# Antibody Fv variants against a bacterial COQ10 START domain protein

The starting design was an antibody Fv modelled across several helices and neighbouring loops of its target, a bacterial coenzyme Q-binding protein COQ10 START domain-containing protein.

Target sequence: MKIYELNVSHQVNAPIEEVFDFFSKPENLSKITPAKMGFNVLTPSPIKMQRGALIEYTIKVFGLPLRWRTLITTYEPPKKFVDEQLKGPYSFWHHTHTFKPNKDGVLISDVVKYSIPLGILGRALHYIWIRNDLNRVFNYRKEVIDKIFTKNEVKKSKEHK

Starting design: VH: EVQLVQSGAEVKKPGASVKVSCKASGYTLTSYRLHWVRQAPGQGLEWIGYIITANGRTTYRRKFQGRVTMTADTSTSTVYMELSSLRSEDTAVYYCARLTVGSYDKTYWGQGTLVTVSS VL: DVQVTQSPSSLSASVGDRVTITCRSSQSLNLNPKLYFLSWYLHKPGKAPQLLIYEASKRASGVPDRFSGSGSGTDFTLTISSLQPEDFATYYCQQSRSSPYTFGQGTKVEIK

Here is the predicted structure of the unmutated complex.
């Protein structure tokens, strides 16, 4: 079983509780995920985030809706939480969310470890599509998060050196 | 319980400055940014700006830049807004508020501070 | 700067009436179909503003079912399905898409 890893980080000029509270609400994740993924939370709001929380989604794979069930296995506000797949499109999915405060706000880090079903066909799909699609998802997330929290200030202040 | 308690009413002359305080309780001041909003008599609500209390960075509405200064004192859990070069049109009730970014369903407001600018 | 304009500026209504207030923005207030930067507030003299609607259509905690929000892009509506005595107040929309986080000029709802 081949385990792939995605590591991304993003600096946000906002207080850590604002950032953590946003990311720790599963209903907010669909708001920062590209629409083409068809990401919808099935678990009714409000969702109590804690170790042991079960969250169900739908996601589109090649236009077909699939159910995705995840478990929150670690919940350490405002620093960290971990979600792991119980049932869904991956053979394995483990996503660590880390929030580190610094003088410029919060450094958000995402470490995703995952594996693809279907053996050799899965490895081909990873090379052609899945790796690039995941990268696009996290880049889109970064762009939306900037607009929610702070980046409009930076654009206004960088003029005239 | 989250509470924002503001300083009392002030009467100032044109050209003076006013400094309004907002003391936070029921949460850690540095965990959320604080906004300032005012309402002049017979007018609507007007957003002034905010301070990111964790690092002191501010964003002001352009019409107030150069006249407004927001600061935070984490040791007393208090934010201050100072408005200088006061004019009669600055007469208003000034509110501090914890407004949410994104999908939060609650806001918290101070009780308001009346600032009157008269000769 | 993003401008928001409310209509009407004021209205007179009776208890039980259906009231509709509109808010128009100079720029789109949604980034995607699920993320909206438009809120509605109620404000009474001598009291702090009260959040009614966030994300264009979601009722804030404790807000009665008679309040509803709708709209997308640049056009938004607050509807009070059956006006109650406590609903006579001034209503504001606010955009939070980008700084400055501007309010509409307000709509005063008065008893007829």
């Amino acid at each position: 079983m081949k385990i792939y890893e995605l590591n991304v980080s993003h600096q946000v000029n906002a207080p850590i509780e604002e950032v953590f509270d946003f990311f720790s609400k599963p209903e907010n994740l669909s708001k920062i995920t590209p629409a083409k993924m068809g990401f919808n939370v099935l678990t009714p709001s409000p969702i109590k985030m804690q170790r042991g929380a079960l969250i169900e989604y739908t996601i589109k794979v090649f236009g077909l809706p699939l159910r995705w069930r995840t478990l929150i296995t670690t919940y350490e506000p405002p620093k960290k939480f971990v979600d792991e797949q119980l049932k869904g499109p991956y053979s394995f999915w483990h996503h660590t969310h880390t929030f580190k405060p610094n003088k410029d706000g919060v450094l958000i880090s995402d470490v995703v470890k995952y594996s693809i079903p279907l053996g050799i066909l899965g490895r081909a799909l990873h090379y052609i599509w899945i790796r690039n699609d995941l990268n696009r998802v996290f880049n889109y997330r970064k762009e939306v998060i900037d607009k929610i929290f702070t980046k409009n200030e930076v654009k206004k202040s960088k003029e005239h050196k | 319980e989250v509470q924002l308690v503001q300083s009392g009413a002030e009467v100032k002359k044109p050209g003076a400055s006013v400094k309004v305080s907002c003391k936070a309780s029921g949460y850690t001041l540095t965990s959320y940014r604080l906004h300032w909003v005012r309402q002049a008599p017979g007018q609507g609500l007007e957003w002034i700006g905010y301070i990111i209390t964790a690092n002191g960075r501010t964003t002001y509405r352009r019409k107030f830049q150069g006249r407004v200064t927001m600061t935070a004192d984490t040791s007393t859990s208090t934010v201050y807004m100072e408005l200088s070069s006061l004019r009669s049109e600055d007469t208003a009730v000034y509110y501090c508020a914890r407004l949410t970014v994104g999908s939060y369903d609650k806001t918290y407001w101070g009780q308001g501070t009346l600032v009157t600018v008269s000769s | 700067d993003v401008q928001v304009t409310q209509s009407p500026s004021s209205l007179s209504a009776s208890v039980g009436d259906r009231v509709t207030i509109t808010c128009r923005s100079s720029q789109s207030l949604n980034l995607n179909p699920k993320l909206y930067f438009l809120s509605w507030y109620l404000h009474k003299p001598g009291k702090a503003p009260q959040l009614l609607i966030y994300e264009a259509s979601k009722r804030a905690s404790g807000v009665p079912d008679r309040f509803s929000g709708s709209g997308s892009g640049t056009d938004f509506t607050l509807t009070i399905s059956s006006l109650q005595p406590e609903d006579f107040a001034t209503y504001y929309c606010q955009q939070s898409r980008s700084s400055p986080y501007t309010f509409g000029q307000g709509t005063k709802v008065e008893i007829k």

All structures and outcomes were determined by computation, not by experiment. Numbering is sequential along each chain; antibody residues are marked VH or VL, and unmarked residues belong to the target.

In the starting complex, VH Ser31, VH Tyr32 and VH Arg33 faced an acidic helix bearing Glu17, Glu18 and Asp21. CDR-H2 met the loop residues Asn13, Pro15, Asp104 and Glu153. VH Val101, VL Leu35 and VL Phe37 gathered around Ile148, and CDR-L1 also reached Lys31 and Tyr140. Each mutant was compared with its parent, the best design at that point.

## 1. VH Ser31Tyr

Introducing VH Ser31Tyr improved the predicted grip on the target. The serine in CDR-H1 had rested against Glu17, whereas the tyrosine reached both Glu17 and Ile16. The added nonpolar contact may have helped in this background, although VH Thr59 lost its packing against Glu153. The mutant became the parent.

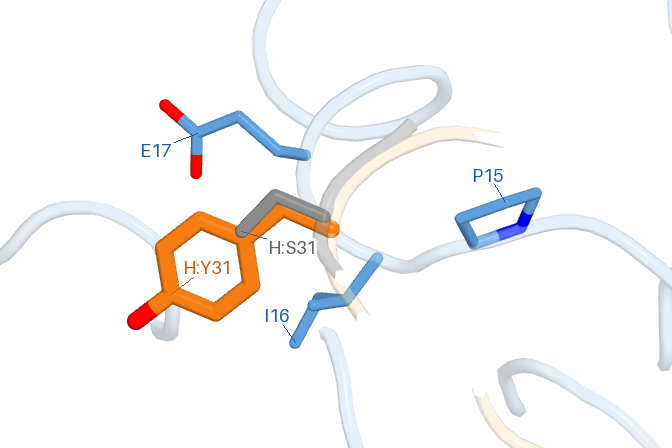
VH Ser31Tyr beside Pro15, Ile16 and Glu17, with the old side chain gray, the new one orange and target residues blue. Dashes in these pictures mark polar contacts in a single prediction; the text goes by what most predictions agree on, which may be fewer bonds.

## 2. VL Ser96Thr

Checked in silico, VL Ser96Thr looked neutral for binding. The backbone of this CDR-L3 serine had hydrogen-bonded to Lys151, while the threonine made no consistent contact, suggesting that the bond contributed little here. The parent was retained.

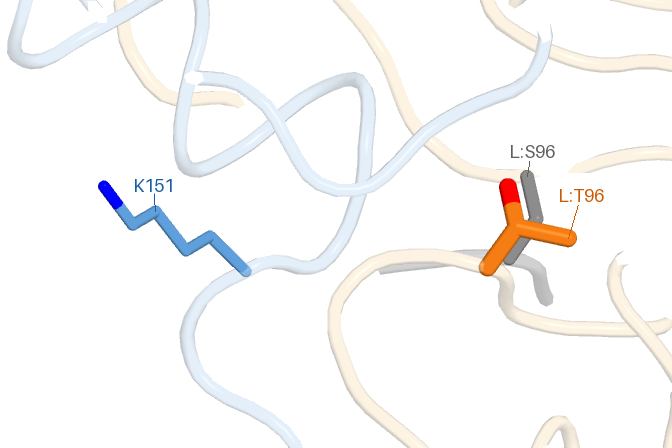
VL Ser96Thr beside target Lys151.

## 3. VH Ser103Gln

Against the target, VH Ser103Gln was predicted to perform on par with the parent. In that parent, the CDR-H3 serine only grazed Phe22, Lys25, Asn28 and Lys31, and the glutamine similarly brushed Asp21 and Lys25. The longer polar side chain found no firm partner and was not kept.

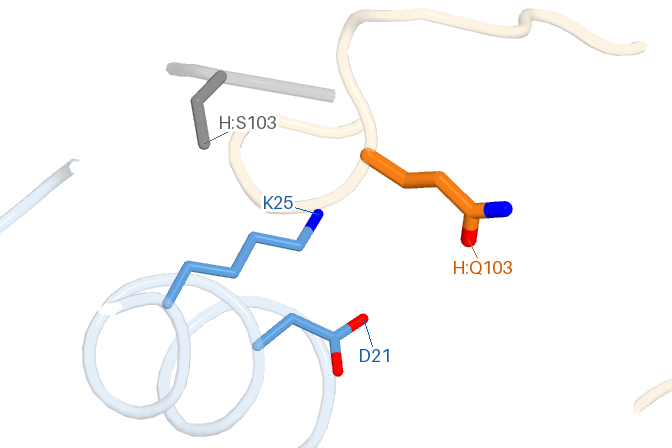
VH Ser103Gln near target Asp21 and Lys25, with the parent overlaid on the new pose.

## 4. VH Arg57Asp

Relative to the parent, VH Arg57Asp was predicted to bind equally well. The charge reversal in CDR-H2 exchanged a salt bridge with Asp104 for a hydrogen bond to Asn13. Either the bridge was worth little or the new bond compensated for it. The parent was unchanged.

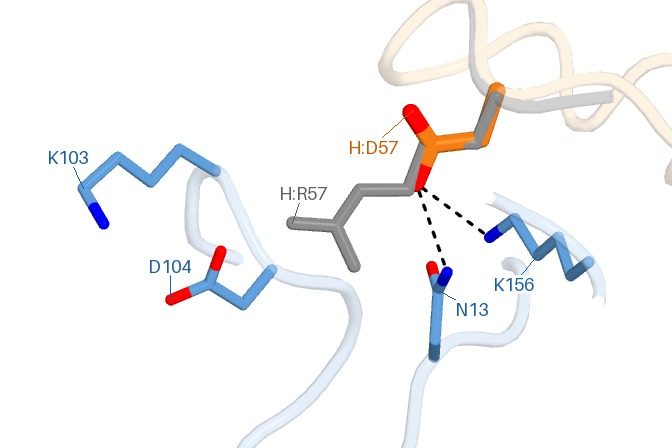
VH Arg57Asp with target Asn13, Lys103, Asp104 and Lys156.

## 5. VH Tyr32Ala, VH Ser103Ile and VL Asn32Asp

Modelled with the target, the mutant carrying VH Tyr32Ala, VH Ser103Ile and VL Asn32Asp appeared to be a weaker binder. VH Ala32 gave up the tyrosine's packing against Glu17 and Glu18 and its hydrogen bond to Asp21. VL Asp32, lacking the amide donor of asparagine, lost hydrogen bonds to Tyr140 and the Lys31 backbone.

VH Ile103 settled against Phe22, but the pose shifted and VH Arg33 lost its backbone bond to Glu18. The losses probably outweighed the new packing, though no single mutation could be blamed. None was kept.

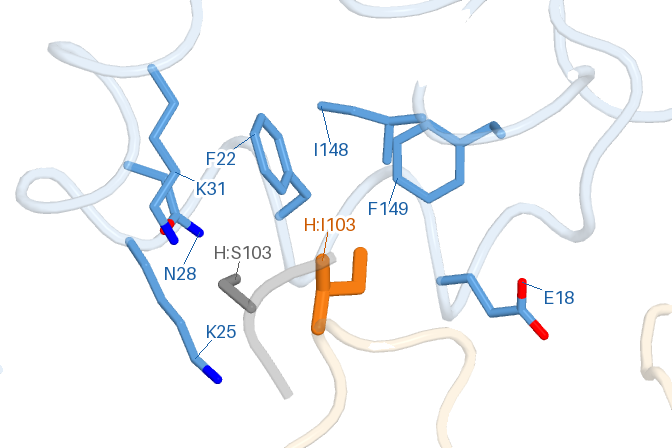
VH Ser103Ile among target Phe22, Lys25, Asn28 and Lys31.

## 6. VH Arg57Gly, VH Tyr104Phe and VL Arg97Lys

Grafting VH Arg57Gly, VH Tyr104Phe and VL Arg97Lys onto the parent left its predicted grip about the same. The glycine removed the Asp104 salt bridge. VH Phe104 still lay against Asp21 but lost the tyrosine's packing on Glu18 and its hydrogen bond to that residue's backbone. VL Arg97 had placed a positive charge near Lys147, which the lysine only skimmed. These changes were apparently minor or offsetting, and the parent was retained.

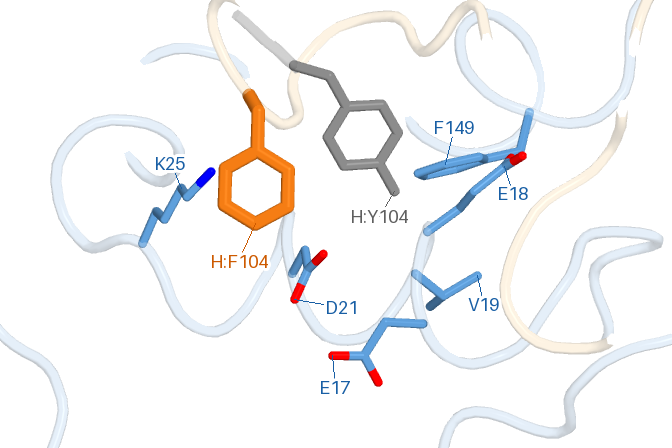
VH Tyr104Phe near target Glu18, Asp21 and Lys25.

## 7. VH Ile52Ala, VH Arg57Lys and VL Arg97Val

Checked in silico, the combination of VH Ile52Ala, VH Arg57Lys and VL Arg97Val looked like a step down in binding. The alanine lost the isoleucine's packing against Asn13 and Pro15, and VH Arg33 stopped packing against Glu18. VH Lys57 preserved the Asp104 salt bridge, while VL Val97 removed the like charge near Lys147 and just brushed Lys151. Lost packing was a plausible cause, but the mutations were not separated. All were discarded.

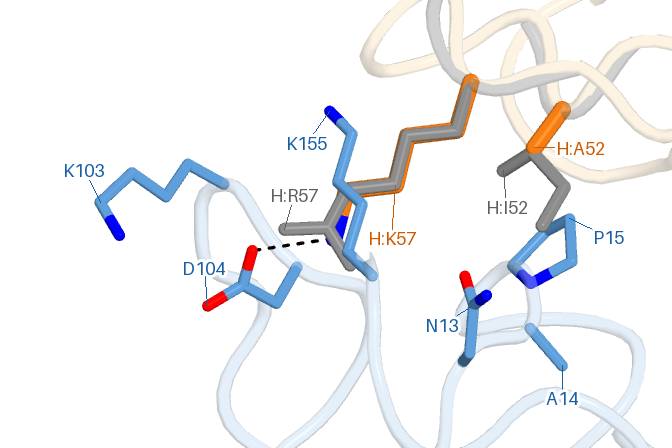
VH Arg57Lys and VH Ile52Ala with target Asn13, Pro15 and Asp104.

## 8. VH Arg57Ser, VH Tyr104Gln and VL Tyr101Trp

Against the target, the mutant with VH Arg57Ser, VH Tyr104Gln and VL Tyr101Trp was predicted to perform better than the parent. VH Ser57 traded the Asp104 salt bridge for a hydrogen bond to Asn13. VH Gln104 surrendered the tyrosine's hold on Glu18 and Asp21, keeping only a glancing contact with Glu18. VL Trp101 lay against Lys151 as the tyrosine had, offering a broader ring to the lysine's long side chain.

Elsewhere, VH Ile52 gained packing against Ala14, the VH Ser103 backbone bonded to Lys25, and VL Ser99 formed a backbone-to-backbone bond with Lys151. The benefit may therefore have come from better seating of several loops. All three mutations were carried forward.

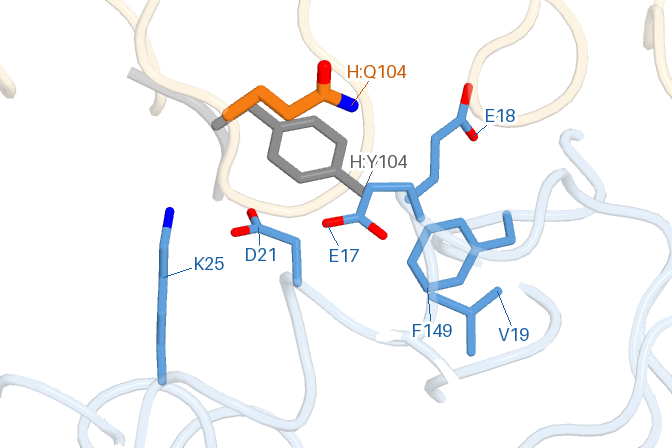
VH Tyr104Gln near target Glu18, Asp21 and Lys25.

## 9. VL Leu31Val and VL Trp101Leu

Relative to the new parent, VL Leu31Val with VL Trp101Leu was predicted to bind equally well. The shorter VL Val31 kept Lys147 but no longer reached Val144, and VL Leu101 lost the ring's contact with Lys151. New contacts may have compensated: VL Lys34 bonded to Asn40, VL Phe37 reached Lys147, and the VL Ser99 backbone bond moved from Lys151 to Asn152. Neither mutation was kept.

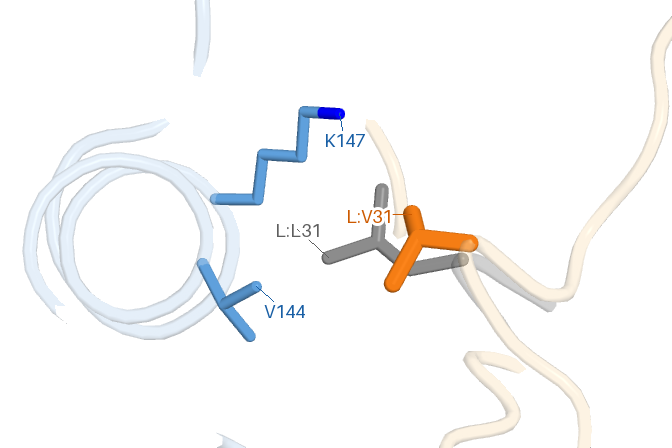
VL Leu31Val beside target Val144 and Lys147.

## 10. VH Tyr31Phe, VH Val101Tyr and VL Ser99Ile

Modelled in the complex, the mutant with VH Tyr31Phe, VH Val101Tyr and VL Ser99Ile seemed no different as a binder. VH Phe31 retained Glu17 but lost Ile16. VH Tyr101 kept the valine's contacts with Glu18 and Phe149 and added Lys151, while VL Ile99 replaced a backbone bond to Lys151 with packing. Extra bulk around that lysine brought no net gain in this combination, and the parent stood.

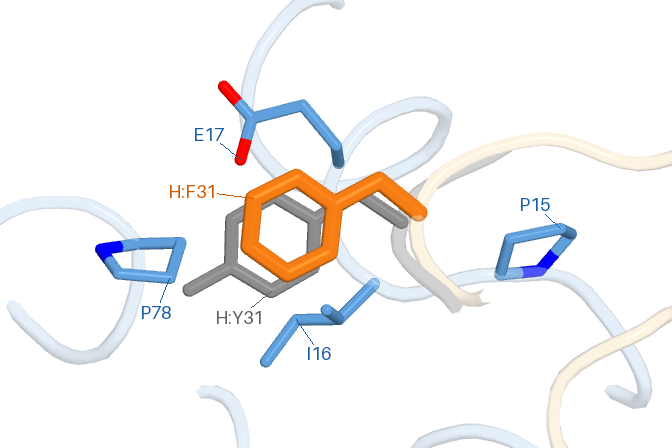
VH Tyr31Phe with target Pro15, Ile16, Glu17 and Pro78.

## 11. VH Tyr32Lys, VH Ser103Ile and VL Phe37Gln

Introducing VH Tyr32Lys, VH Ser103Ile and VL Phe37Gln greatly loosened the predicted grip. Despite its complementary charge, VH Lys32 kept only the tyrosine's Glu17 contact and lost Glu18. VH Ile103 touched Phe22, as the serine now did, but lacked the backbone bond to Lys25. VL Gln37 replaced aromatic packing against Ile148 with a hydrogen bond to its backbone, probably a poor exchange beside a hydrophobic side chain.

As in mutant 5, VH Arg33 lost its backbone bond to Glu18. A new salt bridge from VH Arg98 to Glu17 evidently did not offset the combined losses, and the mutant was discarded.

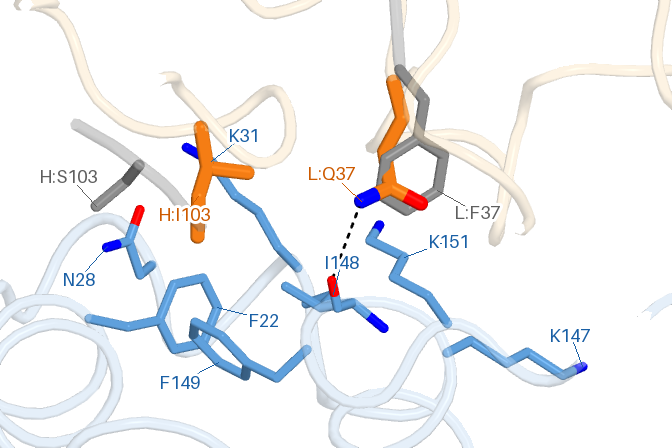
VH Ser103Ile and VL Phe37Gln with target Phe22, Lys147, Ile148 and Phe149.

## 12. VH Asn55Tyr, VL Phe37Tyr and VL Ser98Gly

Checked in silico, the combination of VH Asn55Tyr, VL Phe37Tyr and VL Ser98Gly looked like a large step down in binding. In the parent, VH Asn55 hydrogen-bonded to Asn13 and the Lys103 backbone, VL Phe37 covered Ile148, and VL Ser98 lay against Glu153 and Val154. The mutant could not be placed reliably on the target, so there were no new contacts to explain the result. It was not kept.

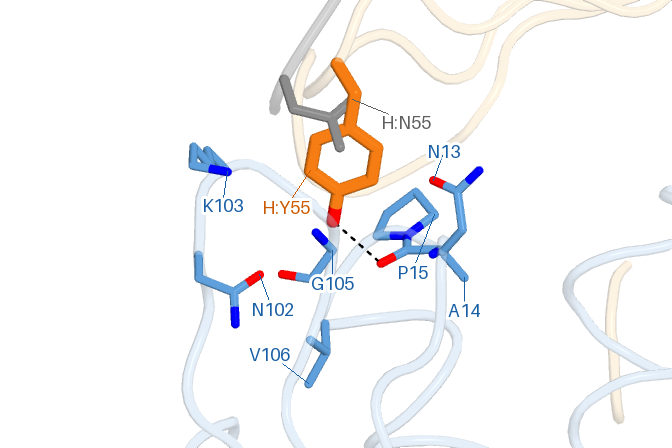
VH Asn55Tyr with target Asn13, Pro15 and Lys103.

## 13. VH Tyr31Ser

Against the target, the reversion VH Tyr31Ser was predicted to perform on par with the parent. The serine kept Glu17 and lost Ile16, while VH Ser103 gained packing against Lys25 and VL Phe37 against Lys147. The tyrosine's advantage in mutant 1 thus appeared to depend on the rest of the interface. The parent kept its tyrosine.

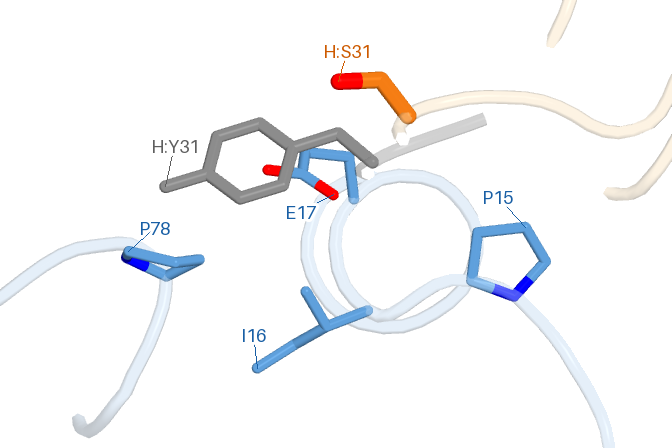
VH Tyr31Ser with target Pro15, Ile16, Glu17 and Pro78.

## 14. VL Phe37Tyr and VL Ser96Tyr

Relative to the parent, VL Phe37Tyr with VL Ser96Tyr was predicted to bind worse. Where the phenylalanine had pressed against Ile148, VL Tyr37 only grazed Lys147 and Ile148. VL Tyr96 lost the backbone bond to Lys151 and found no lasting replacement. Mutant 2 had tolerated losing that bond, so poorer packing on Ile148 was a plausible cause, although the bulk of VL Tyr96 could also have mattered. The parent was retained.

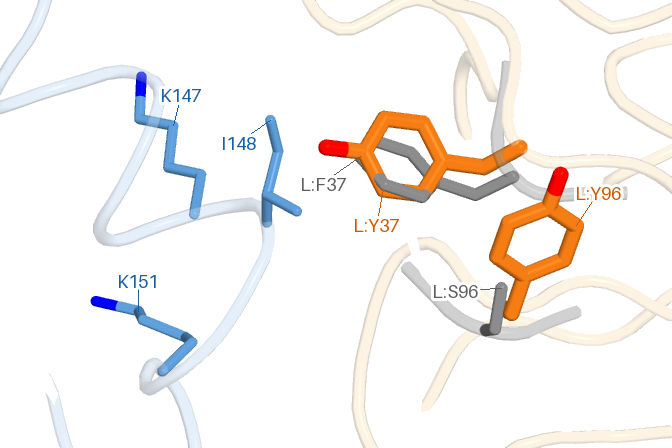
VL Phe37Tyr and VL Ser96Tyr beside target Lys147, Ile148 and Lys151.

## 15. VL Ser99Thr

Modelled with the target, VL Ser99Thr seemed no different as a binder. The serine had bonded to Lys151 backbone to backbone. The threonine packed against that lysine and hydrogen-bonded to the backbones of Lys151 and Glu153. The contacts did not explain why these additions brought no gain, and the mutation was not kept.

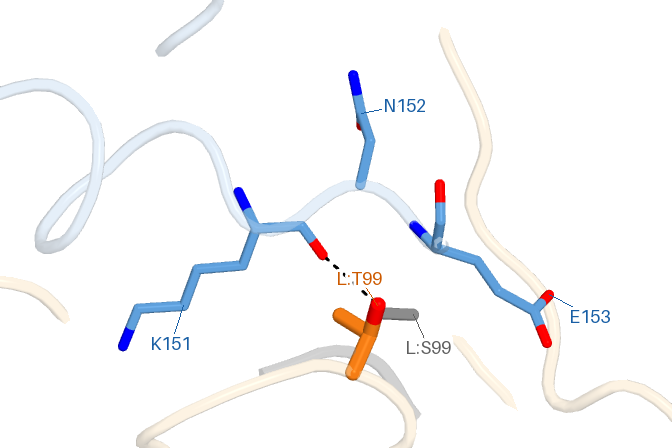
VL Ser99Thr beside target Lys151, Asn152 and Glu153.

## 16. VH Tyr31Trp and VL Ser98Arg

Grafting VH Tyr31Trp and VL Ser98Arg onto the parent left its predicted grip essentially unchanged. The larger ring kept Glu17 but lost Ile16. VL Arg98 gave up the serine's packing against Glu153 and Val154, merely brushing Lys151 and Asn152 without forming a salt bridge. A new bond from VL Lys34 to Asn40 may have balanced these losses. The parent stood.

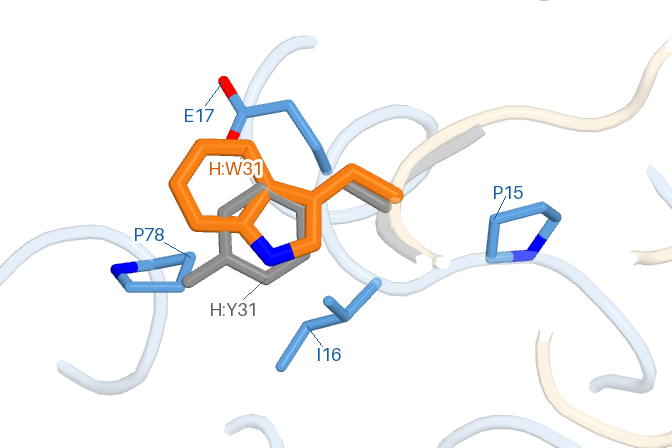
VH Tyr31Trp with target Pro15, Ile16, Glu17 and Pro78.

## 17. VH Gly102Tyr and VL Arg97Lys

Checked in silico, VH Gly102Tyr with VL Arg97Lys looked like a step up in binding. The CDR-H3 glycine had scarcely reached Phe22, Ile148 and Phe149, whereas the tyrosine packed against Phe22 and Ile148, bridging hydrophobic residues from separate helices. VL Lys97, like the arginine, made only slight contacts around Lys147 and Lys151. VH Tyr50 and VH Thr59 gained hydrogen bonds to Glu153, while VH Ile52 lost Ala14.

Filling the space beside the hydrophobic patch was a plausible explanation, but neither mutation was tested alone. Both were kept.

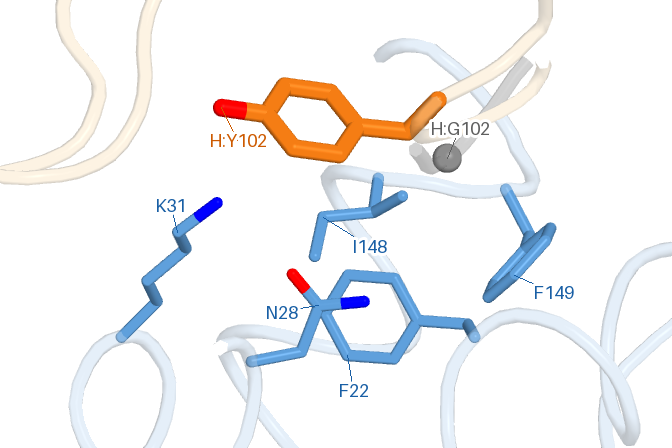
VH Gly102Tyr among target Phe22, Ile148 and Phe149.

## Final design and target preferences

Mutant 17 was the best design overall, with a confidently modelled interface and far better predicted binding than the start. It carried VH Ser31Tyr, VH Arg57Ser, VH Gly102Tyr, VH Tyr104Gln, VL Arg97Lys and VL Tyr101Trp.

Final design: VH: EVQLVQSGAEVKKPGASVKVSCKASGYTLTYYRLHWVRQAPGQGLEWIGYIITANGSTTYRRKFQGRVTMTADTSTSTVYMELSSLRSEDTAVYYCARLTVYSQDKTYWGQGTLVTVSS VL: DVQVTQSPSSLSASVGDRVTITCRSSQSLNLNPKLYFLSWYLHKPGKAPQLLIYEASKRASGVPDRFSGSGSGTDFTLTISSLQPEDFATYYCQQSKSSPWTFGQGTKVEIK

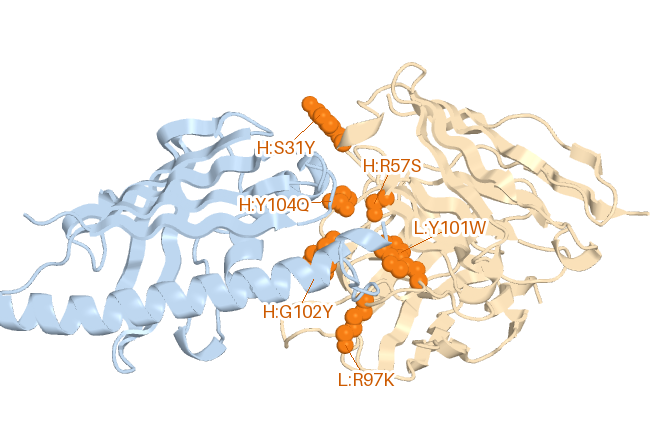
The final complex, with the target pale blue, the binder pale orange and side chains that differ from the start shown as orange spheres.

The predictions favored aromatic and aliphatic cover for the patch formed by Phe22, Ile148 and Phe149, supplied by VH Val101, VH Tyr102, VL Leu35 and VL Phe37. On the acidic helix, they favored a ring at VH Tyr32 beside the positive VH Arg33, which paired with Glu18. The best designs also retained the branched VH Ile52 against Asn13 and Pro15, and the hydrogen-bonding amides of VH Asn55 and VL Asn32.

Other sites were more permissive. VH position 57 needed no salt bridge, VH position 104 needed no ring, and VL positions 99 and 101 accepted several side chains. Tyrosine at VH position 31 helped the starting design but was later dispensable.

The predictions disfavored combinations that removed the ring of VH Tyr32, shortened VH Ile52, made VL Phe37 more polar, or replaced VH Asn55 or VL Asn32. Because these mutations always came with others, their individual costs remained uncertain. Overall, the favored designs preserved those contacts and extended the packing over Phe22 and Ile148.